Substitutions in a minibinder directed at a Maricaulis ferredoxin subunit

The site considered here asks a binder to cover nonpolar side chains while also accommodating exposed backbone, histidines and scattered charges. It is formed by strands and by loops rich in proline and glycine on the target, a ferredoxin subunit of nitrite reductase or a ring-hydroxylating dioxygenase from Maricaulis. Every structure and every effect on binding described below was computed by a predictive model, and none was measured.

Target sequence: MTGMPVSGLPKAGTVLGHLDDLPDPGARASTWNDGAVILVRRGQTVTAFLNTCPHAQRPLNLPGGKVMLHEGQFIVCPVHGASFAATDGVCVGGPAAGYGLTGVEVEVVGGEVRVV

Starting design: QIELVRQLRKLIRLLGKLIRKSSDSEEKQQELRDLQAQLQRVIDLGEIFDPVSYKIFTFMYNNDLSEKDFSDVLKTMQKISELLQ

The predicted pose of the binder on its target:
């Protein structure tokens, strides 16, 4: 079993990745945190969510930590196609209506993405 | 169930369109035919949709579909998943 957070949220101060390693716009599972968090880059802004589809209870990423970001705005779960707004994780399409991704508060300091 | 089968058949047709657009790659064509066969087993045998859904999304990520084709496939897959709930 990995050291993944049992409560779901990583500890404040955890370094999740570097801005330069993220496609722009784009999304990736956090490799520096064993993929526990999805990082979505849009310019200099990063939003972050726990890497669990709330409907399927499975990771949001494809092999290699790759994440579908449709139209630069919507995270697409590859199990059932549930789509979530990259800004706040609210479901905007597919079978997860009434569900949302769990947000992780992050900041970008010197290019490093860290949990607040 | 009539609506579920209609949507599964629609998805098979959409993959057929992608096959025709993949004339330059026998590997892509064969991958898409294998996915069509898996979808037919979902219809005929009641096999679970999730594994073929995941493979279709993987194909979509790895192959640059037009925005229309991507949207058509995504919306159809979303509808299938909603009907299976």
């Amino acid at each position: 079993m990995t050291g993944m957070p049992v409560s779901g949220l990583p500890k404040a101060g955890t370094v999740l990745g570097h801005l330069d390693d993220l496609p722009d716009p784009g999304a990736r599972a956090s490799t520096w945190n064993d993929g526990a968090v999805i990082l979505v880059r849009r310019g200099q802004t990063v939003t972050a969510f726990l890497n669990t589809c709330p409907h399927a209870q499975r990771p949001l990423n494809l092999p290699g930590g790759k994440v579908m970001l449709h139209e630069g705005q919507f995270i697409v779960c590859p199990v059932h196609g549930a789509s979530f707004a990259a800004t706040d994780g609210v479901c905007v399409g597919g079978p997860a209506a009434g569900y949302g991704l769990t947000g992780v508060e992050v900041e970008v300091v010197g290019g490093e993405v860290r949990v607040v | 169930q009539i609506e579920l089968v209609r949507q599964l058949r629609k998805l098979i047709r959409l993959l057929g369109k992608l096959i025709r657009k993949s004339s330059d790659s026998e590997e892509k064509q064969q991958e898409l035919r294998d996915l069509q066969a898996q979808l037919q087993r979902v219809i005929d045998l009641g096999e679970i949709f999730d594994p073929v859904s995941y493979k279709i999304f993987t194909f979509m990520y790895n192959n640059d579909l037009s925005e229309k084709d991507f949207s058509d496939v995504l919306k159809t897959m979303q509808k299938i998943s909603e009907l299976l709930q």

The 85-residue binder faced the site mainly with helices 3 and 4. Each trial was made from, and compared with, the best design up to that point, called the parent. Target residues are labelled as such, and all others belong to the binder.

Trial 1. D50E lengthened an acidic side chain in helix 3, where Asp50 lay against target His80 and hydrogen-bonded to it. Predicted binding was essentially unchanged, and the parent was kept. Glu50 instead formed a salt bridge with target Arg58 and touched target Val79, apparently exchanging one set of contacts for another of similar worth.

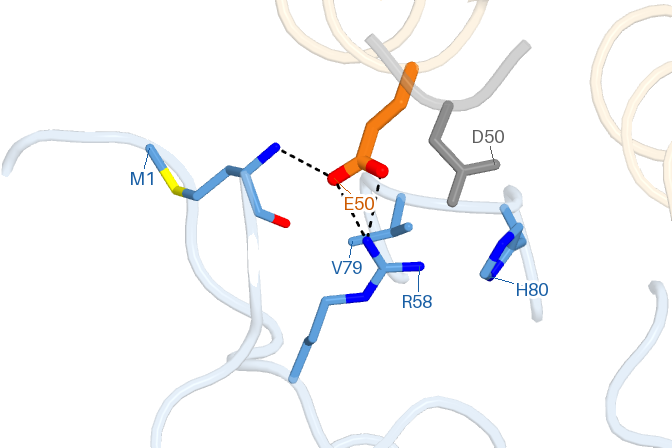
D50E, with the old side chain in gray, the new one in orange, and target residues including Arg58, Val79 and His80 in blue. These views use one predicted model apiece and draw its polar contacts as dashes; the discussion ignores those that don't recur across predictions.

Trial 2. Y61F in helix 3 was combined with F70G and S81Y in helix 4. Tyr61 had covered target Leu62, Lys66, Val67 and Met68, and Phe70 target Met68 and His70. Ser81 had touched target His80 and Pro95, hydrogen-bonding to the histidine's backbone. The modelled interface deteriorated. Phe61 kept the tyrosine's packing, but Gly70 hardly reached the target. Tyr81 bonded to the backbone of target Val79, while Asp50 and Ser53 lost their hydrogen bonds. The missing ring at 70 and crowding at 81 were both plausible causes.

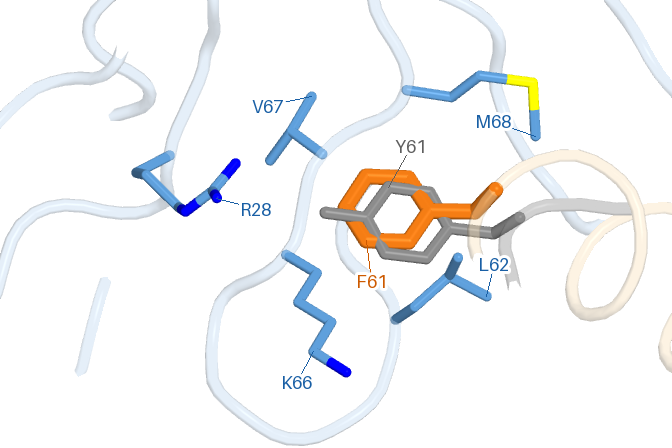
Y61F beside target Arg28, Leu62, Lys66, Val67 and Met68.

Trial 3. Q78N shortened Gln78 of helix 4, which rested on target Gly81 and Gly94 and hydrogen-bonded to target Ser83 and the backbone of target Gly81. The substitution was predicted to diminish binding. Asn78 retained only the contact with target Gly94, and Glu82 lost touch with target Pro95. With one methylene fewer, the amide probably could not reach its partners.

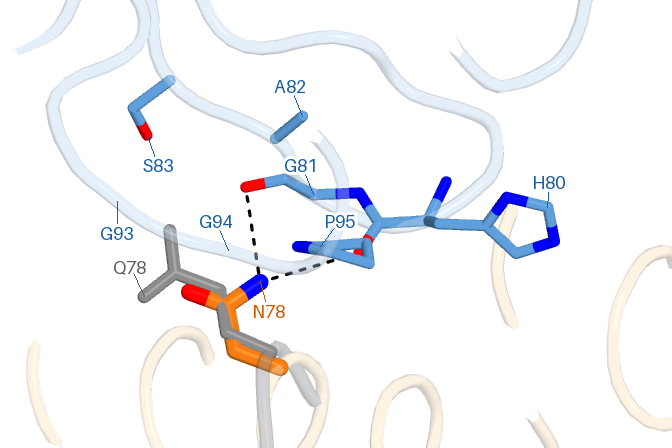
Q78N with target Gly81, Ser83, Gly94 and Pro95.

Trial 4. Y61I and Q78A replaced the ring covering target Leu62 and Met68 and the amide bonded to target Gly81 and Ser83. The pair was computed to be highly unfavorable. The binder could no longer be placed reliably, so new contacts could not be assigned. Reducing a contact side chain on each helix may have left too little to fix its orientation.

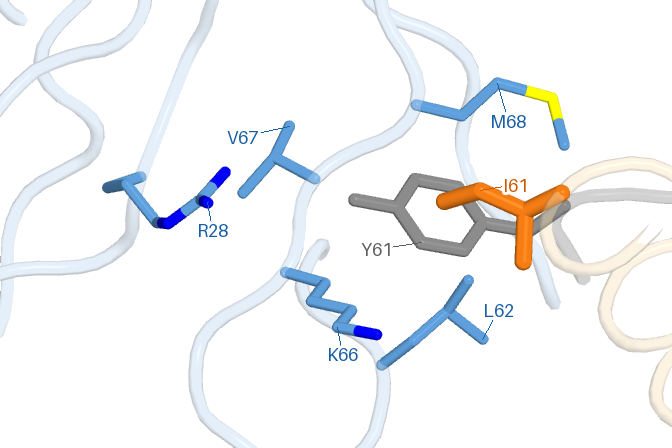
Y61I near target Leu62, Lys66, Val67 and Met68.

Trial 5. F70W enlarged the ring next to target Met68 and His70, and E82R reversed the charge of a helix 4 residue lying on target Gly94 and Pro95. Together they were expected to hurt binding. Trp70 kept both neighbours, whereas Arg82 only grazed target Gly94, and Phe57 lost contact with target Val76. Poorer coverage of the glycine-proline loop may have contributed, although an effect of the larger ring could not be excluded.

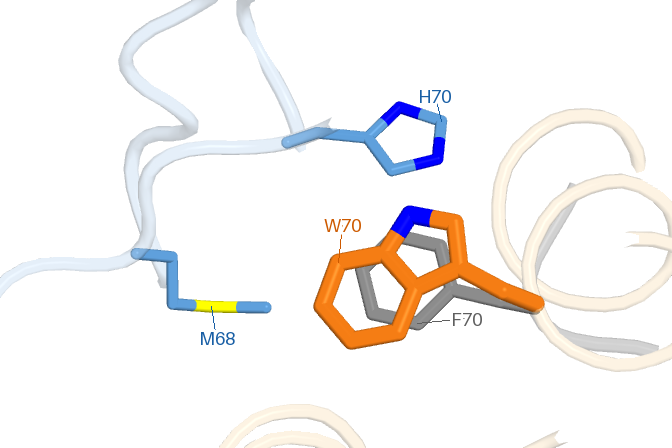
F70W with target Met68 and His70.

Trial 6. Q78N and S81N placed asparagine at two helix 4 positions that had bonded to the backbone of target Gly81 and His80, respectively. The modelled interface deteriorated sharply, and no dependable binding geometry emerged. Because Q78N alone had cost less, Asn81 appeared to add a penalty in this background, perhaps through its greater bulk close to the target.

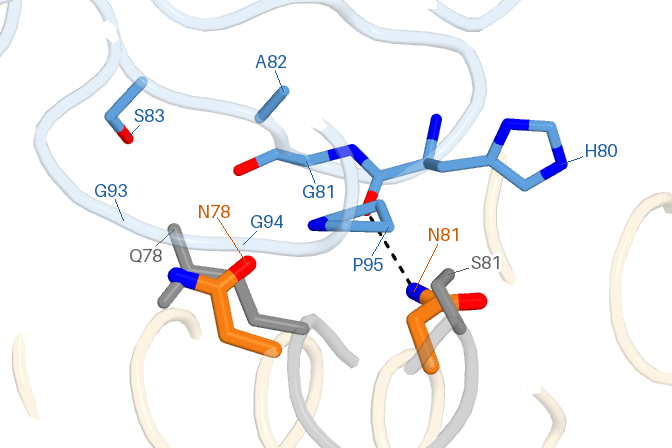
Q78N and S81N near target His80, Gly81, Ser83 and Pro95.

Trial 7. F57Y added a hydroxyl to the helix 3 ring seated among target Met68, Val76, Pro78, His80 and Gly81, while E82F replaced the glutamate on target Gly94 and Pro95. Binding was predicted to diminish greatly. Tyr57 bonded to the backbone of target Gly81 but left target Val76 and His80, and Phe82 found no lasting contact. Asp50, Ser53 and Ser81 all lost hydrogen bonds, suggesting that one or both larger side chains had shifted the binder.

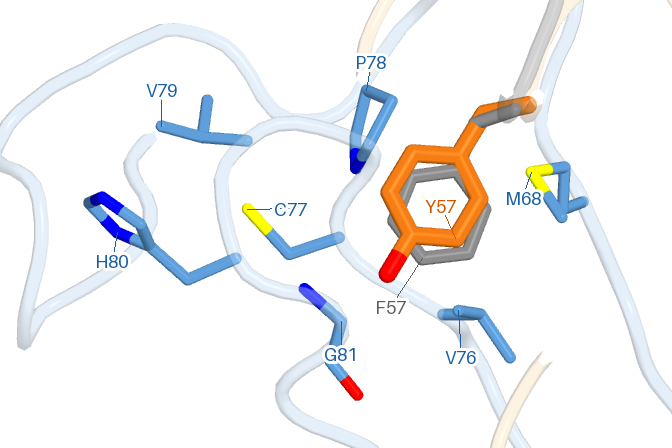
F57Y among target Met68, Val76, Pro78, His80 and Gly81.

Trial 8. D50N, Q78T and E82H altered the aspartate bonded to target His80, the glutamine bonded to target Gly81 and Ser83, and the glutamate on target Gly94 and Pro95. This combination was expected to hurt binding severely. Its placement on the target was uncertain. Threonine was probably too short to stand in for glutamine, but the three effects could not be separated.

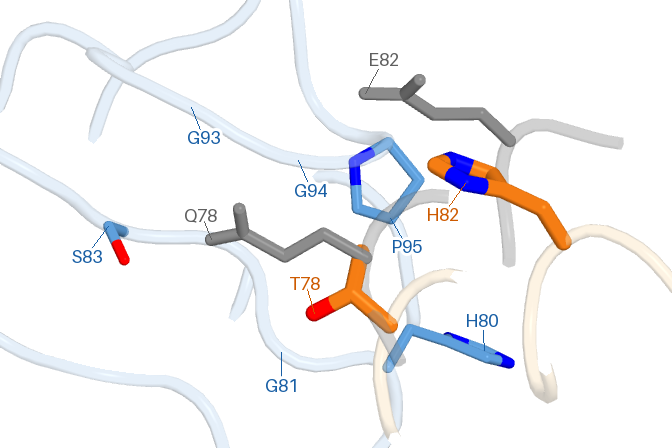
Q78T and E82H with target Gly81, Ser83, Gly94 and Pro95.

Trial 9. F57W, Y61Q and L74Y changed the two helix 3 rings that shared target Met68, along with a helix 4 leucine touching target Gly81. The computed effect was strongly unfavorable, and the complex had no well-defined arrangement. Larger rings at 57 and 74 may have overfilled the interface, while glutamine offered less nonpolar surface at 61.

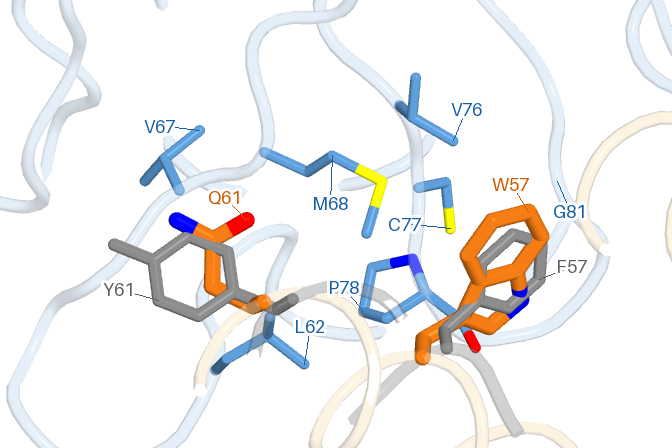
F57W and Y61Q near target Leu62, Met68, Val76 and Pro78.

Trial 10. Q78Y and E82R replaced the glutamine bridging target Gly81 and Ser83 and the glutamate over target Gly94 and Pro95. They were predicted to diminish binding by a large margin. Tyr78 nevertheless kept both hydrogen bonds and added contact with target Gly93, while Arg82 had no stable partner. The contacts did not explain the size of the loss, since the variant with E82R in trial 5 had suffered less.

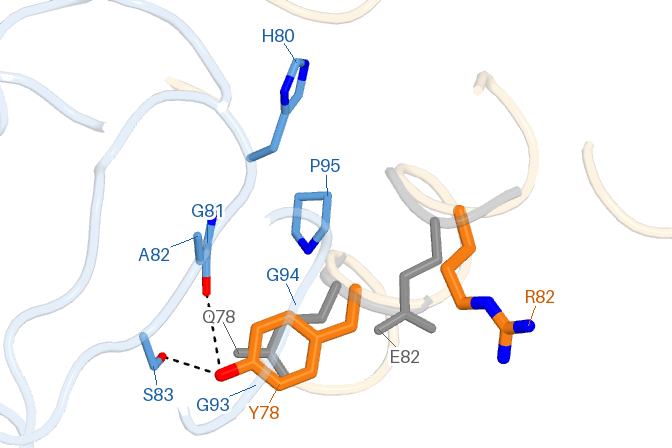
Q78Y and E82R beside target Gly81, Ser83, Gly93, Gly94 and Pro95.

Trial 11. S81G removed the serine side chain that touched target His80 and Pro95 and bonded to the histidine's backbone. The modelled interface improved, and this variant became the parent. The new glycine made only marginal contact with those residues, but Phe49 now rested against target His80. Removing the side chain may have let the helices settle more comfortably around the histidine, outweighing the lost bond and glycine's low helix propensity.

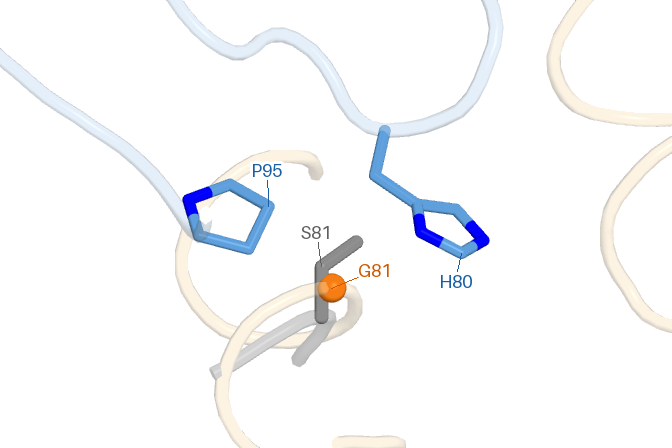
S81G with target His80 and Pro95.

Trial 12. Y61D was paired with E67K in helix 4. In the new parent, Tyr61 hydrogen-bonded to target Arg28 in addition to its earlier packing, and Glu67 sat near the like charge of target Glu71. The pair was computed to be unfavorable. Asp61 formed a salt bridge with target Lys66 and still touched target Leu62 and Met68, but lost target Arg28 and Val67. Lys67 scarcely met target Glu71. Better charge matching apparently did not compensate for the missing ring.

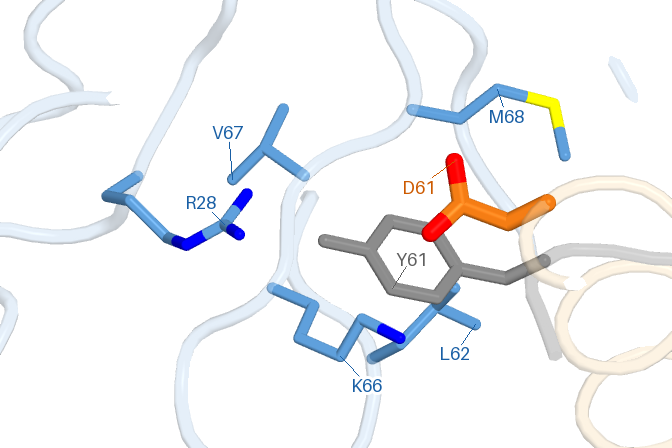
Y61D beside target Arg28, Leu62, Lys66, Val67 and Met68.

Trial 13. M77Y introduced a ring in helix 4 where Met77 had only brushed target His80. The substitution was expected to hurt binding. Tyr77 did lie against the histidine, but Phe57 lost contact with target Gly81, suggesting that the added bulk disturbed the neighbouring fit.

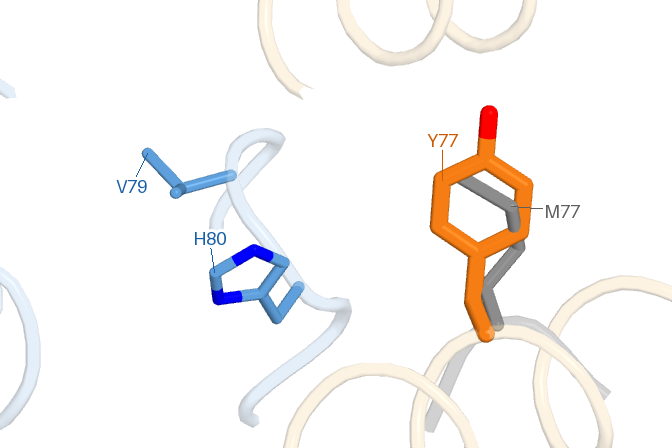
M77Y near target Val79 and His80.

Trial 14. Q78L exchanged the amide bonded to target Gly81 and Ser83 for a branched hydrocarbon. The modelled interface deteriorated severely. Leu78 touched only target Gly81 and made neither hydrogen bond, while Leu74 parted from target Gly81 and Glu82 from target Pro95. As a single substitution, it suggested that the glutamine's polar tip helped to position much of helix 4.

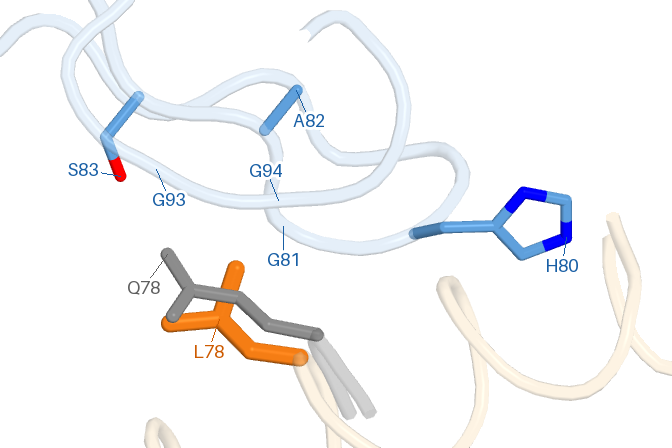
Q78L with target Gly81, Ser83, Gly93 and Gly94.

Trial 15. D50P and E82I replaced two acids with nonpolar residues. In this parent, Asp50 had a salt bridge to target Arg58 and a hydrogen bond to target His80, and Glu82 lay on target Gly94 and Pro95. The pair was predicted to boost binding and was carried forward. Pro50 gave up the polar contacts and rested on target Val79, Ile82 kept the glutamate's neighbours, and Gln78 gained contact with target Gly93. Isoleucine may have suited the uncharged loop better, and proline is often tolerated near the start of a helix, but neither was tested alone.

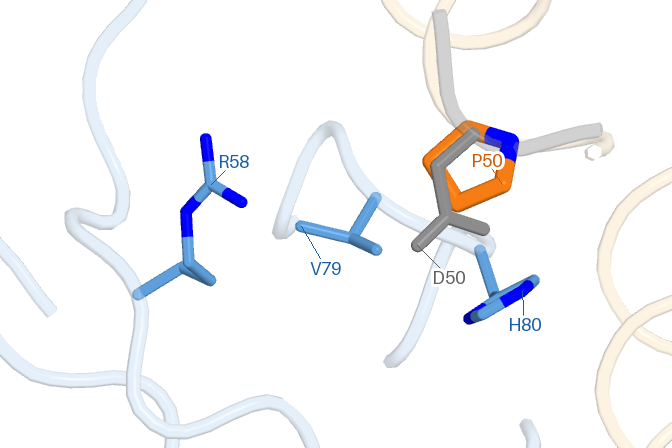
D50P beside target Arg58, Val79 and His80.

Trial 16. F57I, T58I and L74T were made together. Phe57 had contacted target Met68, Val76, Pro78 and Gly81, its neighbour Thr58 had grazed target Leu62 and Pro63, and Leu74 had touched target His70 and Gly81. The result was computed to be unfavorable. Ile58 made fuller contact with target Leu62 and Pro63, but Ile57 reached only target Leu62 and Pro78, and Thr74 merely skimmed target Gly81 and Ser83. Packing gained at the edge probably did not replace that lost in the centre.

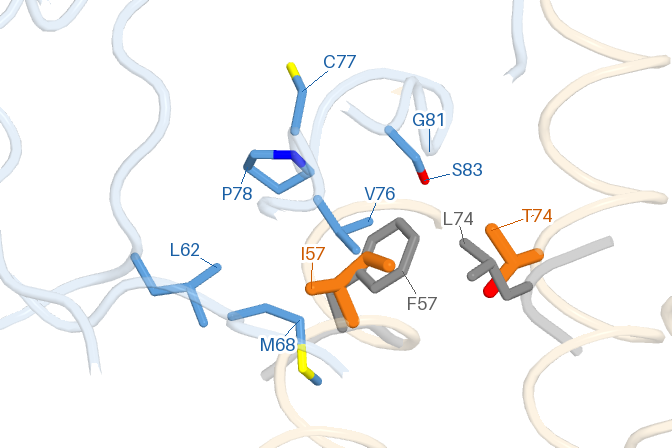
F57I and L74T among target Leu62, Met68, Val76, Pro78 and Gly81.

Trial 17. Q1S at the amino terminus, K10R in helix 1 and L65V in the loop between helices 3 and 4 changed residues that had no persistent target contact. The set was expected to help binding and was retained. None of the new residues engaged the target steadily either. Elsewhere, Asn62 gained a hydrogen bond to target Lys66, Leu74 reached target Val76, and Tyr61 lost target Val67. An adjustment of the helices through the loop was conceivable, but the contacts gave no direct explanation.

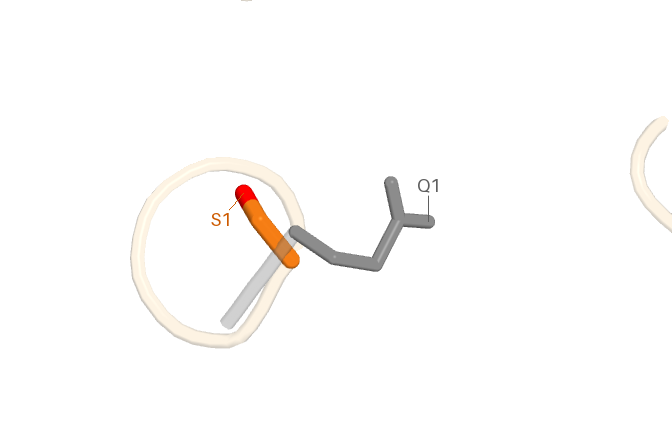
Q1S, with no target residue near enough to be drawn.

The best design was that of trial 17, which carried Q1S, K10R, D50P, L65V, S81G and E82I. Its interface was predicted with confidence and ranked far above that of the starting design.

Final design: SIELVRQLRRLIRLLGKLIRKSSDSEEKQQELRDLQAQLQRVIDLGEIFPPVSYKIFTFMYNNDVSEKDFSDVLKTMQKIGILLQ

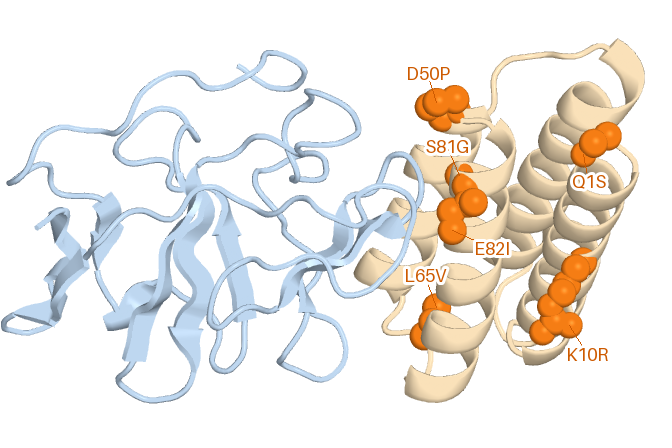
The final complex, with the target in pale blue, the binder in pale orange, and side chains that differ from the start as orange spheres.

Overall, the predictions favored a nonpolar centre beside a precisely placed amide. Phe57, Tyr61, Phe70 and Leu74 covered the surface around target Leu62, Met68, Val76 and Pro78. Every variant that altered them ranked lower, although each also carried other substitutions. The clearest preference was for glutamine at 78, long and polar enough to bond to target Ser83 and the backbone of target Gly81. Ser53 and Gln85 supplied further hydrogen bonds to the target backbone.

Around this centre, the predictions favored glycine at binder position 81 and, as a pair, proline at 50 against target Val79 and isoleucine at 82 against target Gly94 and Pro95. They disfavored a shorter or nonpolar residue at 78, added bulk at 77, and combinations with a larger residue at 81 or with arginine or an aromatic ring at 82. A new hydrogen bond or salt bridge was not enough to improve predicted binding when existing packing was lost.